The binder covers a surface of the toxin HicA that has two parts: a run of strands bearing arginine, histidine and asparagine side chains, and a neighbouring helical face with an exposed tyrosine.

Target sequence: MKAAALLVRIRTKRQNVRFSDFVALIQALGFARDRQRGSHVAYHHACGAVLNIQNAGGEAKPYQIIQLLHVVDACGLKLK

The starting binder is a helical miniprotein of 74 residues: GPEEERKKLVKKVDKQKEKFYKSEMKGPEKTAKELLKLLKSNPRLKKYAKKLEKKSSSKAIVAVFSLVDYELFQ

Predicted starting complex, target first:
Amino acid sequence: MKAAALLVRIRTKRQNVRFSDFVALIQALGFARDRQRGSHVAYHHACGAVLNIQNAGGEAKPYQIIQLLHVVDACGLKLK
Amino acid sequence: GPEEERKKLVKKVDKQKEKFYKSEMKGPEKTAKELLKLLKSNPRLKKYAKKLEKKSSSKAIVAVFSLVDYELFQ
């Protein structure tokens, strides 16, 4: 799913989001991969936000999607 | 060893994040109480407890989660 479509979708539908699509979305929003420890991967943004995300059986966790939306709104993040 | 203790800590933090964000960041006092226990029980995290002791706002909790994530992924 393209990043723009996913960003619109997750405002109303937080389940069944592919982890690879979620990673592509946060990278399109300007997050850079920092490091991985086990099943968690840390991403950071120039705005100061840090996301520590998990691959949950090939899907993103709904709470991490909610966390991303908070950052998008708080930091005014745009797709690049 | 140290890596097992870090993994246990990450798991406890993830549980509190899940509760907090699933509630749409409502009821921050309960999250702050549990997070303070966790911070004070771990030498590397004690320094972050002060941010929650005066204020248990949702903004303070979000800031502490970011600091803890940074510390645990060094």

All structures here are computed, and every effect on binding is a prediction drawn from them, not a measurement. Each design is made from the best one so far, the incumbent, and compared with it.

Is the F73I design predicted to bind the target worse?

No, about equally, so the starting binder remains the incumbent. Binder Phe73, at the end of helix 4, rests against target Arg35, Arg37, His40, Ala42 and Asn52. Isoleucine keeps Arg35, His40 and Asn52, which suggests that a nonpolar side chain can serve here without an aromatic ring.

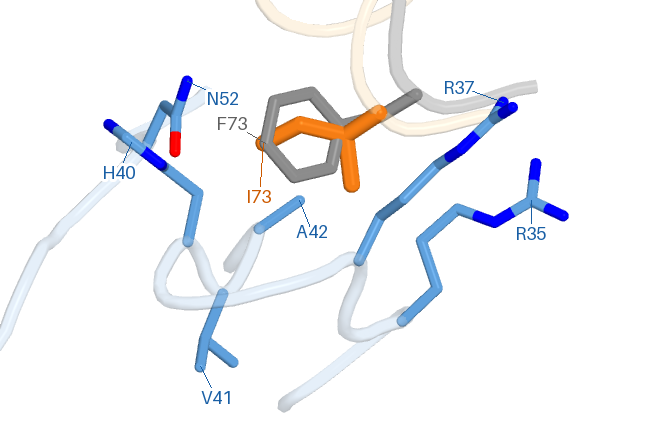
F73I is shown with the old side chain in gray, the new one in orange, and target residues including Arg35, Arg37, His40 and Asn52 in blue. These views use one predicted model apiece and draw its polar contacts as dashes; the description keeps to bonds found in a majority of the models.

How does the E18L design compare with the incumbent?

It is expected to bind more weakly and is dropped. Binder Glu18, in helix 1, lies against target Tyr63, whereas the leucine design has no reliable placement on the target. Leucine can pack against aromatic rings, so the loss may mean that this spot is exposed enough to prefer a polar group.

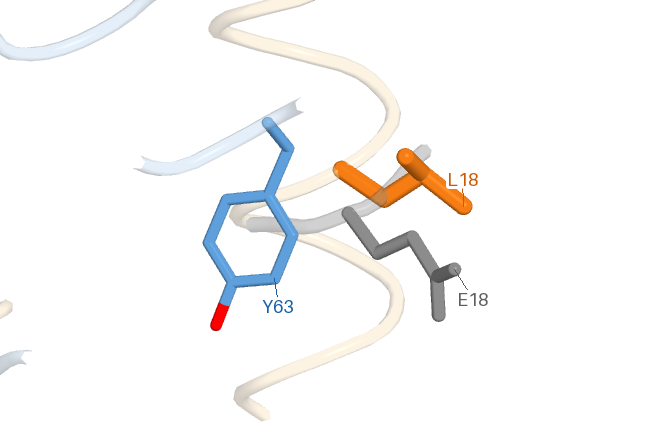
E18L is shown beside target Tyr63.

Does E3Q hurt or help predicted binding?

Neither, and the incumbent stays. Binder Glu3, near the start of helix 1, forms a salt bridge with target Arg37, while neutral glutamine makes no lasting contact. The bridge seems dispensable in this binder.

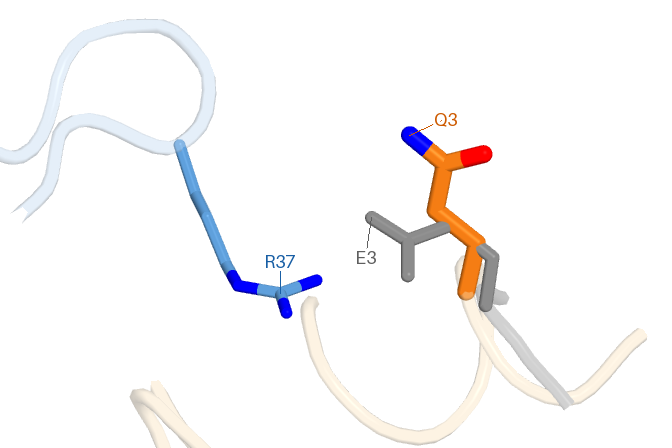
E3Q is shown with target Arg37.

Is the D69N design expected to bind worse?

No, better, and it becomes the incumbent. Binder residue 69, in helix 4, sits against target Asn52 both before and after, so that contact alone does not explain the gain. Possibly a neutral amide, which can both donate and accept hydrogen bonds, is easier to bury than a carboxylate.

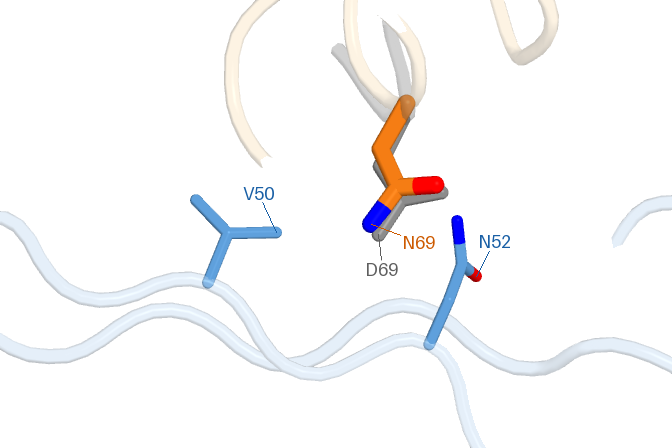
D69N is shown near target Val50 and Asn52.

How does a design combining K17V, E24G, A63G and F65M fare against the incumbent?

Its predicted binding is far weaker, and it is discarded. In the incumbent, Lys17 of helix 1 leans on target Tyr63 and loop residue Glu24 forms a salt bridge with target Arg14, while Ala63 and Phe65 of helix 4 make no consistent contact. The new design cannot be placed with confidence. Lost contacts or a helix loosened by glycine could be responsible, but no single substitution can be blamed.

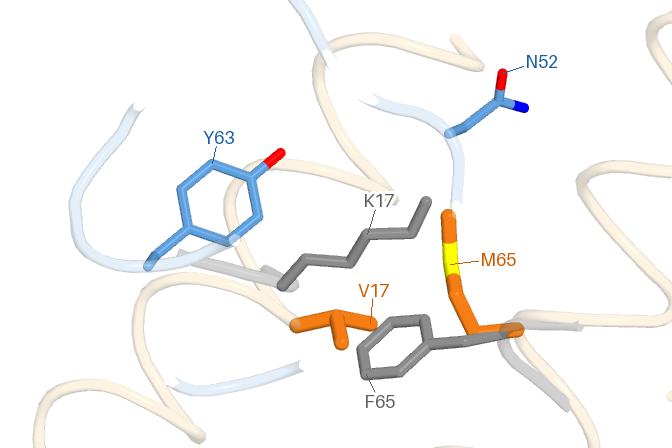
K17V and F65M are overlaid on the earlier design's pose, with target Asn52 and Tyr63.

Does F73H hurt or help?

It hurts predicted binding greatly and is not kept. In the incumbent, Phe73 presses against target Arg37, His40 and Asn52; with histidine, the binding arrangement is uncertain. Since isoleucine is tolerated and this polar ring is not, hydrophobic character probably matters more than ring shape.

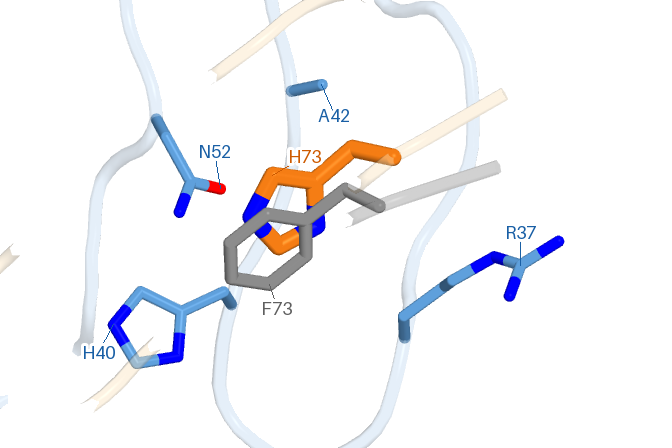
F73H is shown among target Arg37, His40, Ala42 and Asn52.

Is the Q74S design predicted to bind worse?

Yes, far worse, so glutamine stays. Gln74, the binder's terminal residue, has a backbone hydrogen bond with target Arg37, and the serine design finds no dependable pose. Serine has the same backbone, so this contact does not readily explain the loss.

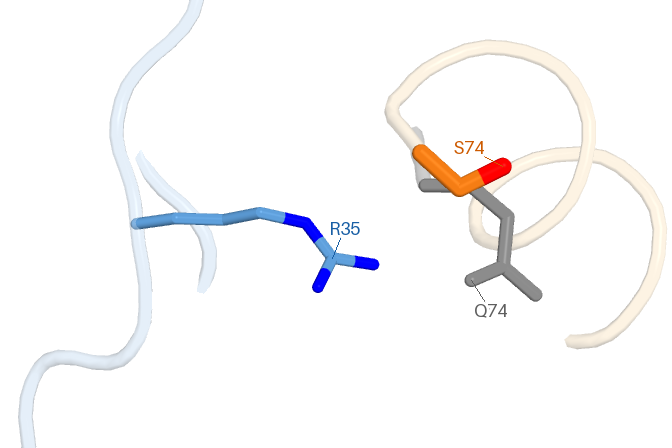
Q74S is shown beside target Arg35.

How does the Y21F design bind relative to the incumbent?

More weakly, by prediction, and it is set aside. Binder Tyr21, in helix 1, nestles against Tyr63, Ile66 and Gln67 on the target's helical face. Phenylalanine removes only the hydroxyl, yet leaves the pose in doubt, which suggests that the polar tip contributes something the ring cannot.

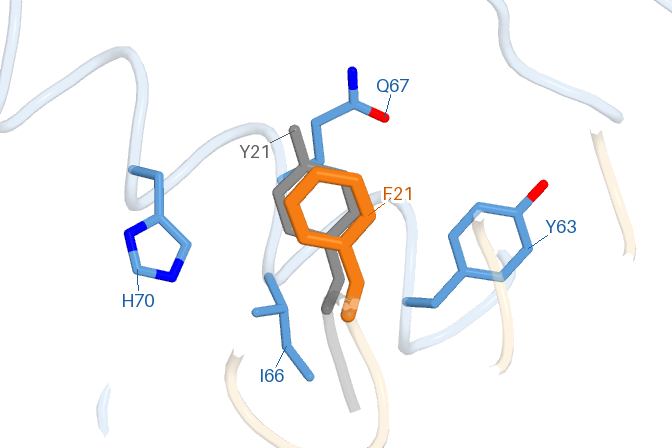
Y21F is shown with target Tyr63, Ile66, Gln67 and His70.

Is F73S a help or a hindrance?

It is a large hindrance to computed binding, and the incumbent stands. Binder Phe73 covers target Arg37, His40 and Asn52, but with serine no convincing complex emerges. A small polar side chain presumably leaves this patch unfilled.

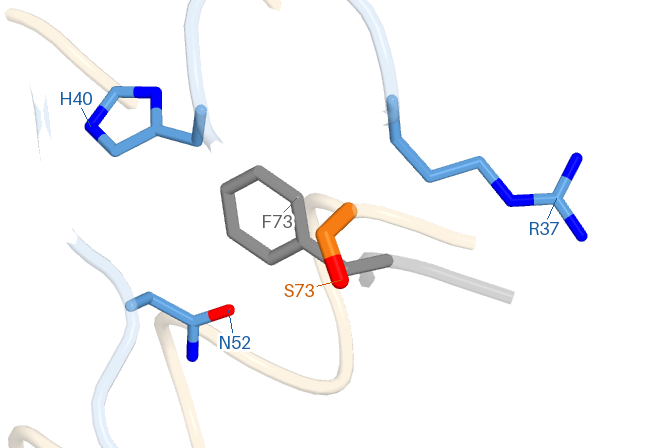
F73S is shown against target Arg37, His40 and Asn52.

Should we expect the R6K design to bind worse?

Yes, the prediction is far worse, and arginine is retained. Binder Arg6, in helix 1, lies against target Arg37 despite their like charges, while the lysine design has no settled position. The flat guanidinium groups of two arginines can stack, so lysine may keep the repulsion while losing the fit.

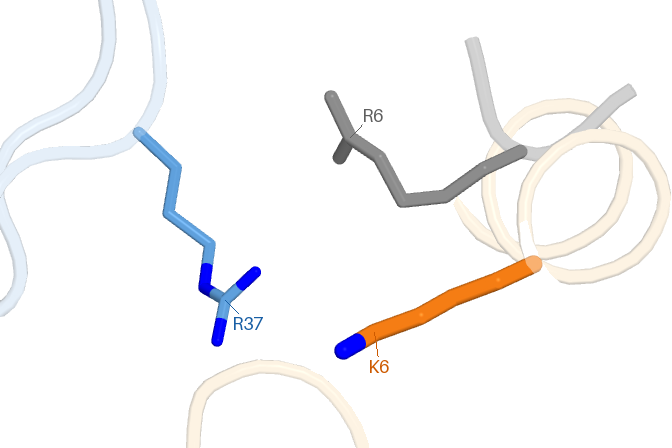
R6K is shown next to target Arg37.

How does the M25S design compare with the incumbent?

Its modelled binding is weaker, so it is dropped. Binder Met25, in the loop after helix 1, touches target His70, and with serine the placement becomes unreliable. Serine is probably too short and polar to cover the histidine ring.

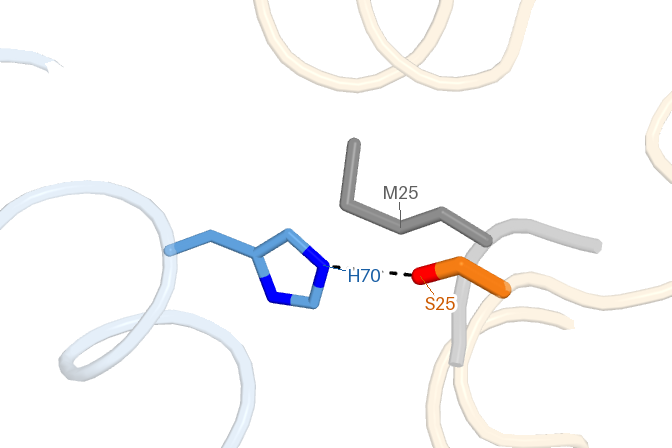
M25S is shown beside target His70.

Does F73M hurt or help?

It helps predicted binding and joins D69N in the incumbent. Where binder Phe73 meets target Arg37, His40 and Asn52, methionine reaches along the strands to Arg35, Gln36, Arg37, His40, Val41 and Ala42. A flexible nonpolar chain may follow this surface better than a rigid ring. The gain comes even though binder Glu24 loses its salt bridge with target Arg14.

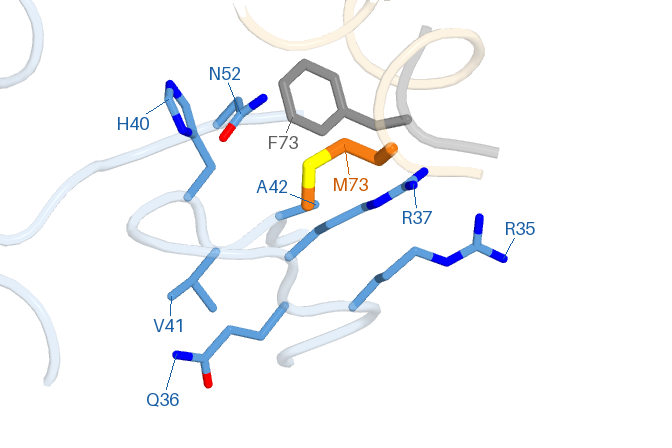
F73M is shown with target Arg35, Gln36, Arg37, His40, Val41, Ala42 and Asn52.

With Met73 in the binder, is the R6K design predicted to bind worse?

Yes, far worse, and it is again rejected. Binder Arg6 still rests on target Arg37 in the incumbent, and lysine again leaves the pose unresolved. Preserving the positive charge appears insufficient in either setting.

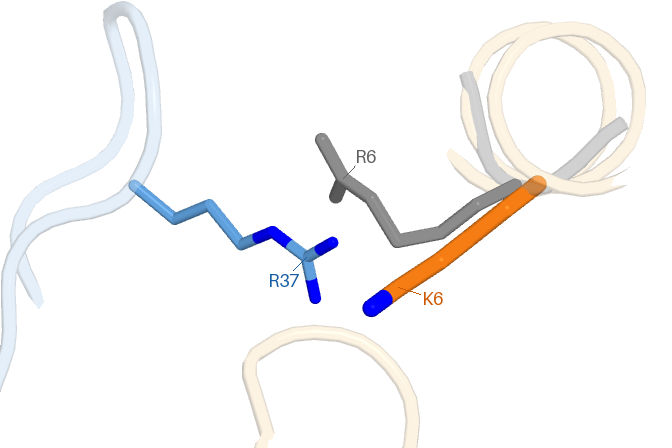
R6K is overlaid on the earlier design's pose, beside target Arg37.

How does E3Q fare when made in this incumbent?

The design is expected to bind more weakly, so Glu3 stays. As before, glutamine gives up the salt bridge to target Arg37 and makes no stable contact in its place. The contacts do not show why this now carries a cost, but a substitution that is neutral in one binder need not be neutral in its descendants.

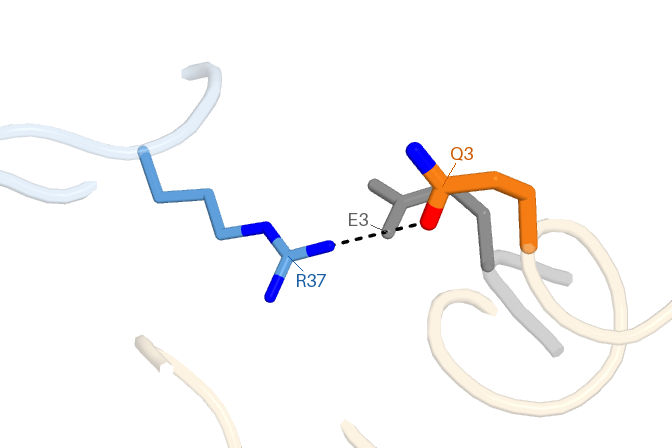
E3Q is shown near target Arg37.

Does F65M on its own hurt or help?

It helps predicted binding greatly and is carried forward. Binder Phe65, in helix 4, has no regular contact with the target, and methionine only grazes target Gln67. The larger changes are nearby: binder Val62 now meets target Val71, while binder Ser66 sits against target Ala49 and hydrogen-bonds to the backbone of Val50. Replacing the bulky ring plausibly lets helix 4 settle closer. The earlier combined design also contains F65M, so a losing group can conceal a useful substitution.

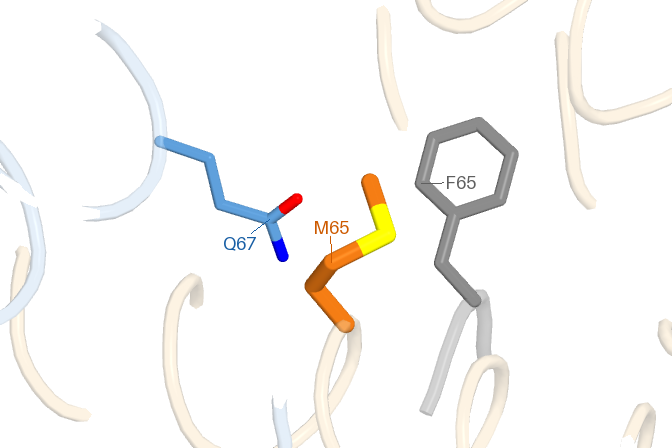
F65M is shown beside target Gln67.

Is a design with L9V, K17L, M25L and L72E expected to bind worse?

No, better, and it becomes the incumbent. In binder helix 1, residue 9 has no persistent target contact before or after, and Leu17 only brushes target Tyr63, against which Lys17 packs. Binder Met25 has by now lost steady contact, whereas Leu25 lies against target Ile66 and His70. In helix 4, Glu72 turns the faint touch of Leu72 on target Asn52 into a hydrogen bond.

Elsewhere, binder Phe20 gains packing and Tyr21 a hydrogen bond with target His70, and binder Lys22 meets target Tyr63. Binder Glu3 and Arg6 both let go of target Arg37. Closer engagement of the helical face may outweigh that loss, though the credit cannot be assigned to any one substitution.

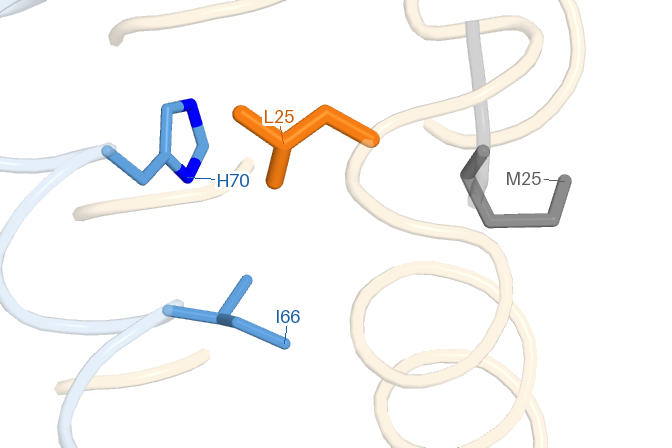
M25L is shown with target Ile66 and His70.

Which design comes out best overall?

That last one does. It carries L9V, K17L, M25L, F65M, D69N, L72E and F73M, has a confidently modelled interface, and is predicted to bind far better than the starting binder.

Final sequence: GPEEERKKVVKKVDKQLEKFYKSELKGPEKTAKELLKLLKSNPRLKKYAKKLEKKSSSKAIVAVMSLVNYEEMQ

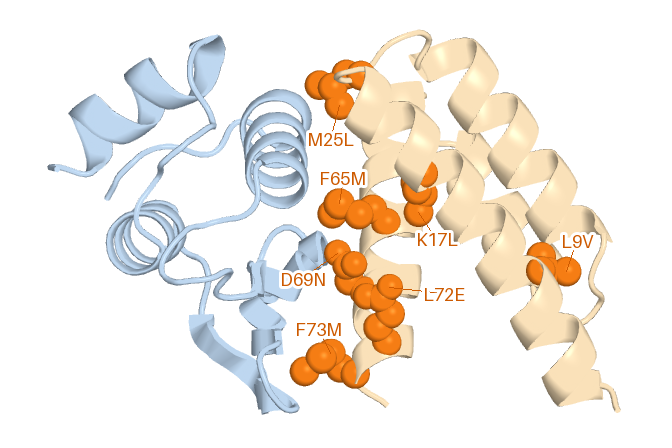
The whole final complex is shown with the target in pale blue, the binder in pale orange, and the side chains that differ from the start as orange spheres.

What does this target want from a binder?

Along the target's strands, the predictions favor a sizeable nonpolar side chain at binder position 73, with methionine ahead of phenylalanine, and isoleucine about level with phenylalanine. They favor neutral asparagine over aspartate at 69, which in the final complex hydrogen-bonds to the backbone of target Val50 and sits against Asn52, as does the hydrogen-bonding tip of binder Glu72 in the case of Asn52. Methionine is strongly preferred to phenylalanine at 65, where it ends up against target Leu51 and Gln67, with binder Val62 and Ser66 also engaged.

On the helical face, the predictions favor tyrosine at binder position 21, its ring against target Tyr63, Ile66 and Gln67, with a hydrogen bond to His70. A nonpolar residue at 25 appears to suit target Ile66 and His70, although Leu25, like Glu72, is tested only in a group.

The predictions argue against histidine or serine at binder position 73, serine at 25 or 74, leucine at 18 and phenylalanine at 21. While the start of helix 1 contacts target Arg37, they also favor keeping Arg6 over lysine and, depending on the rest of the binder, Glu3 over glutamine.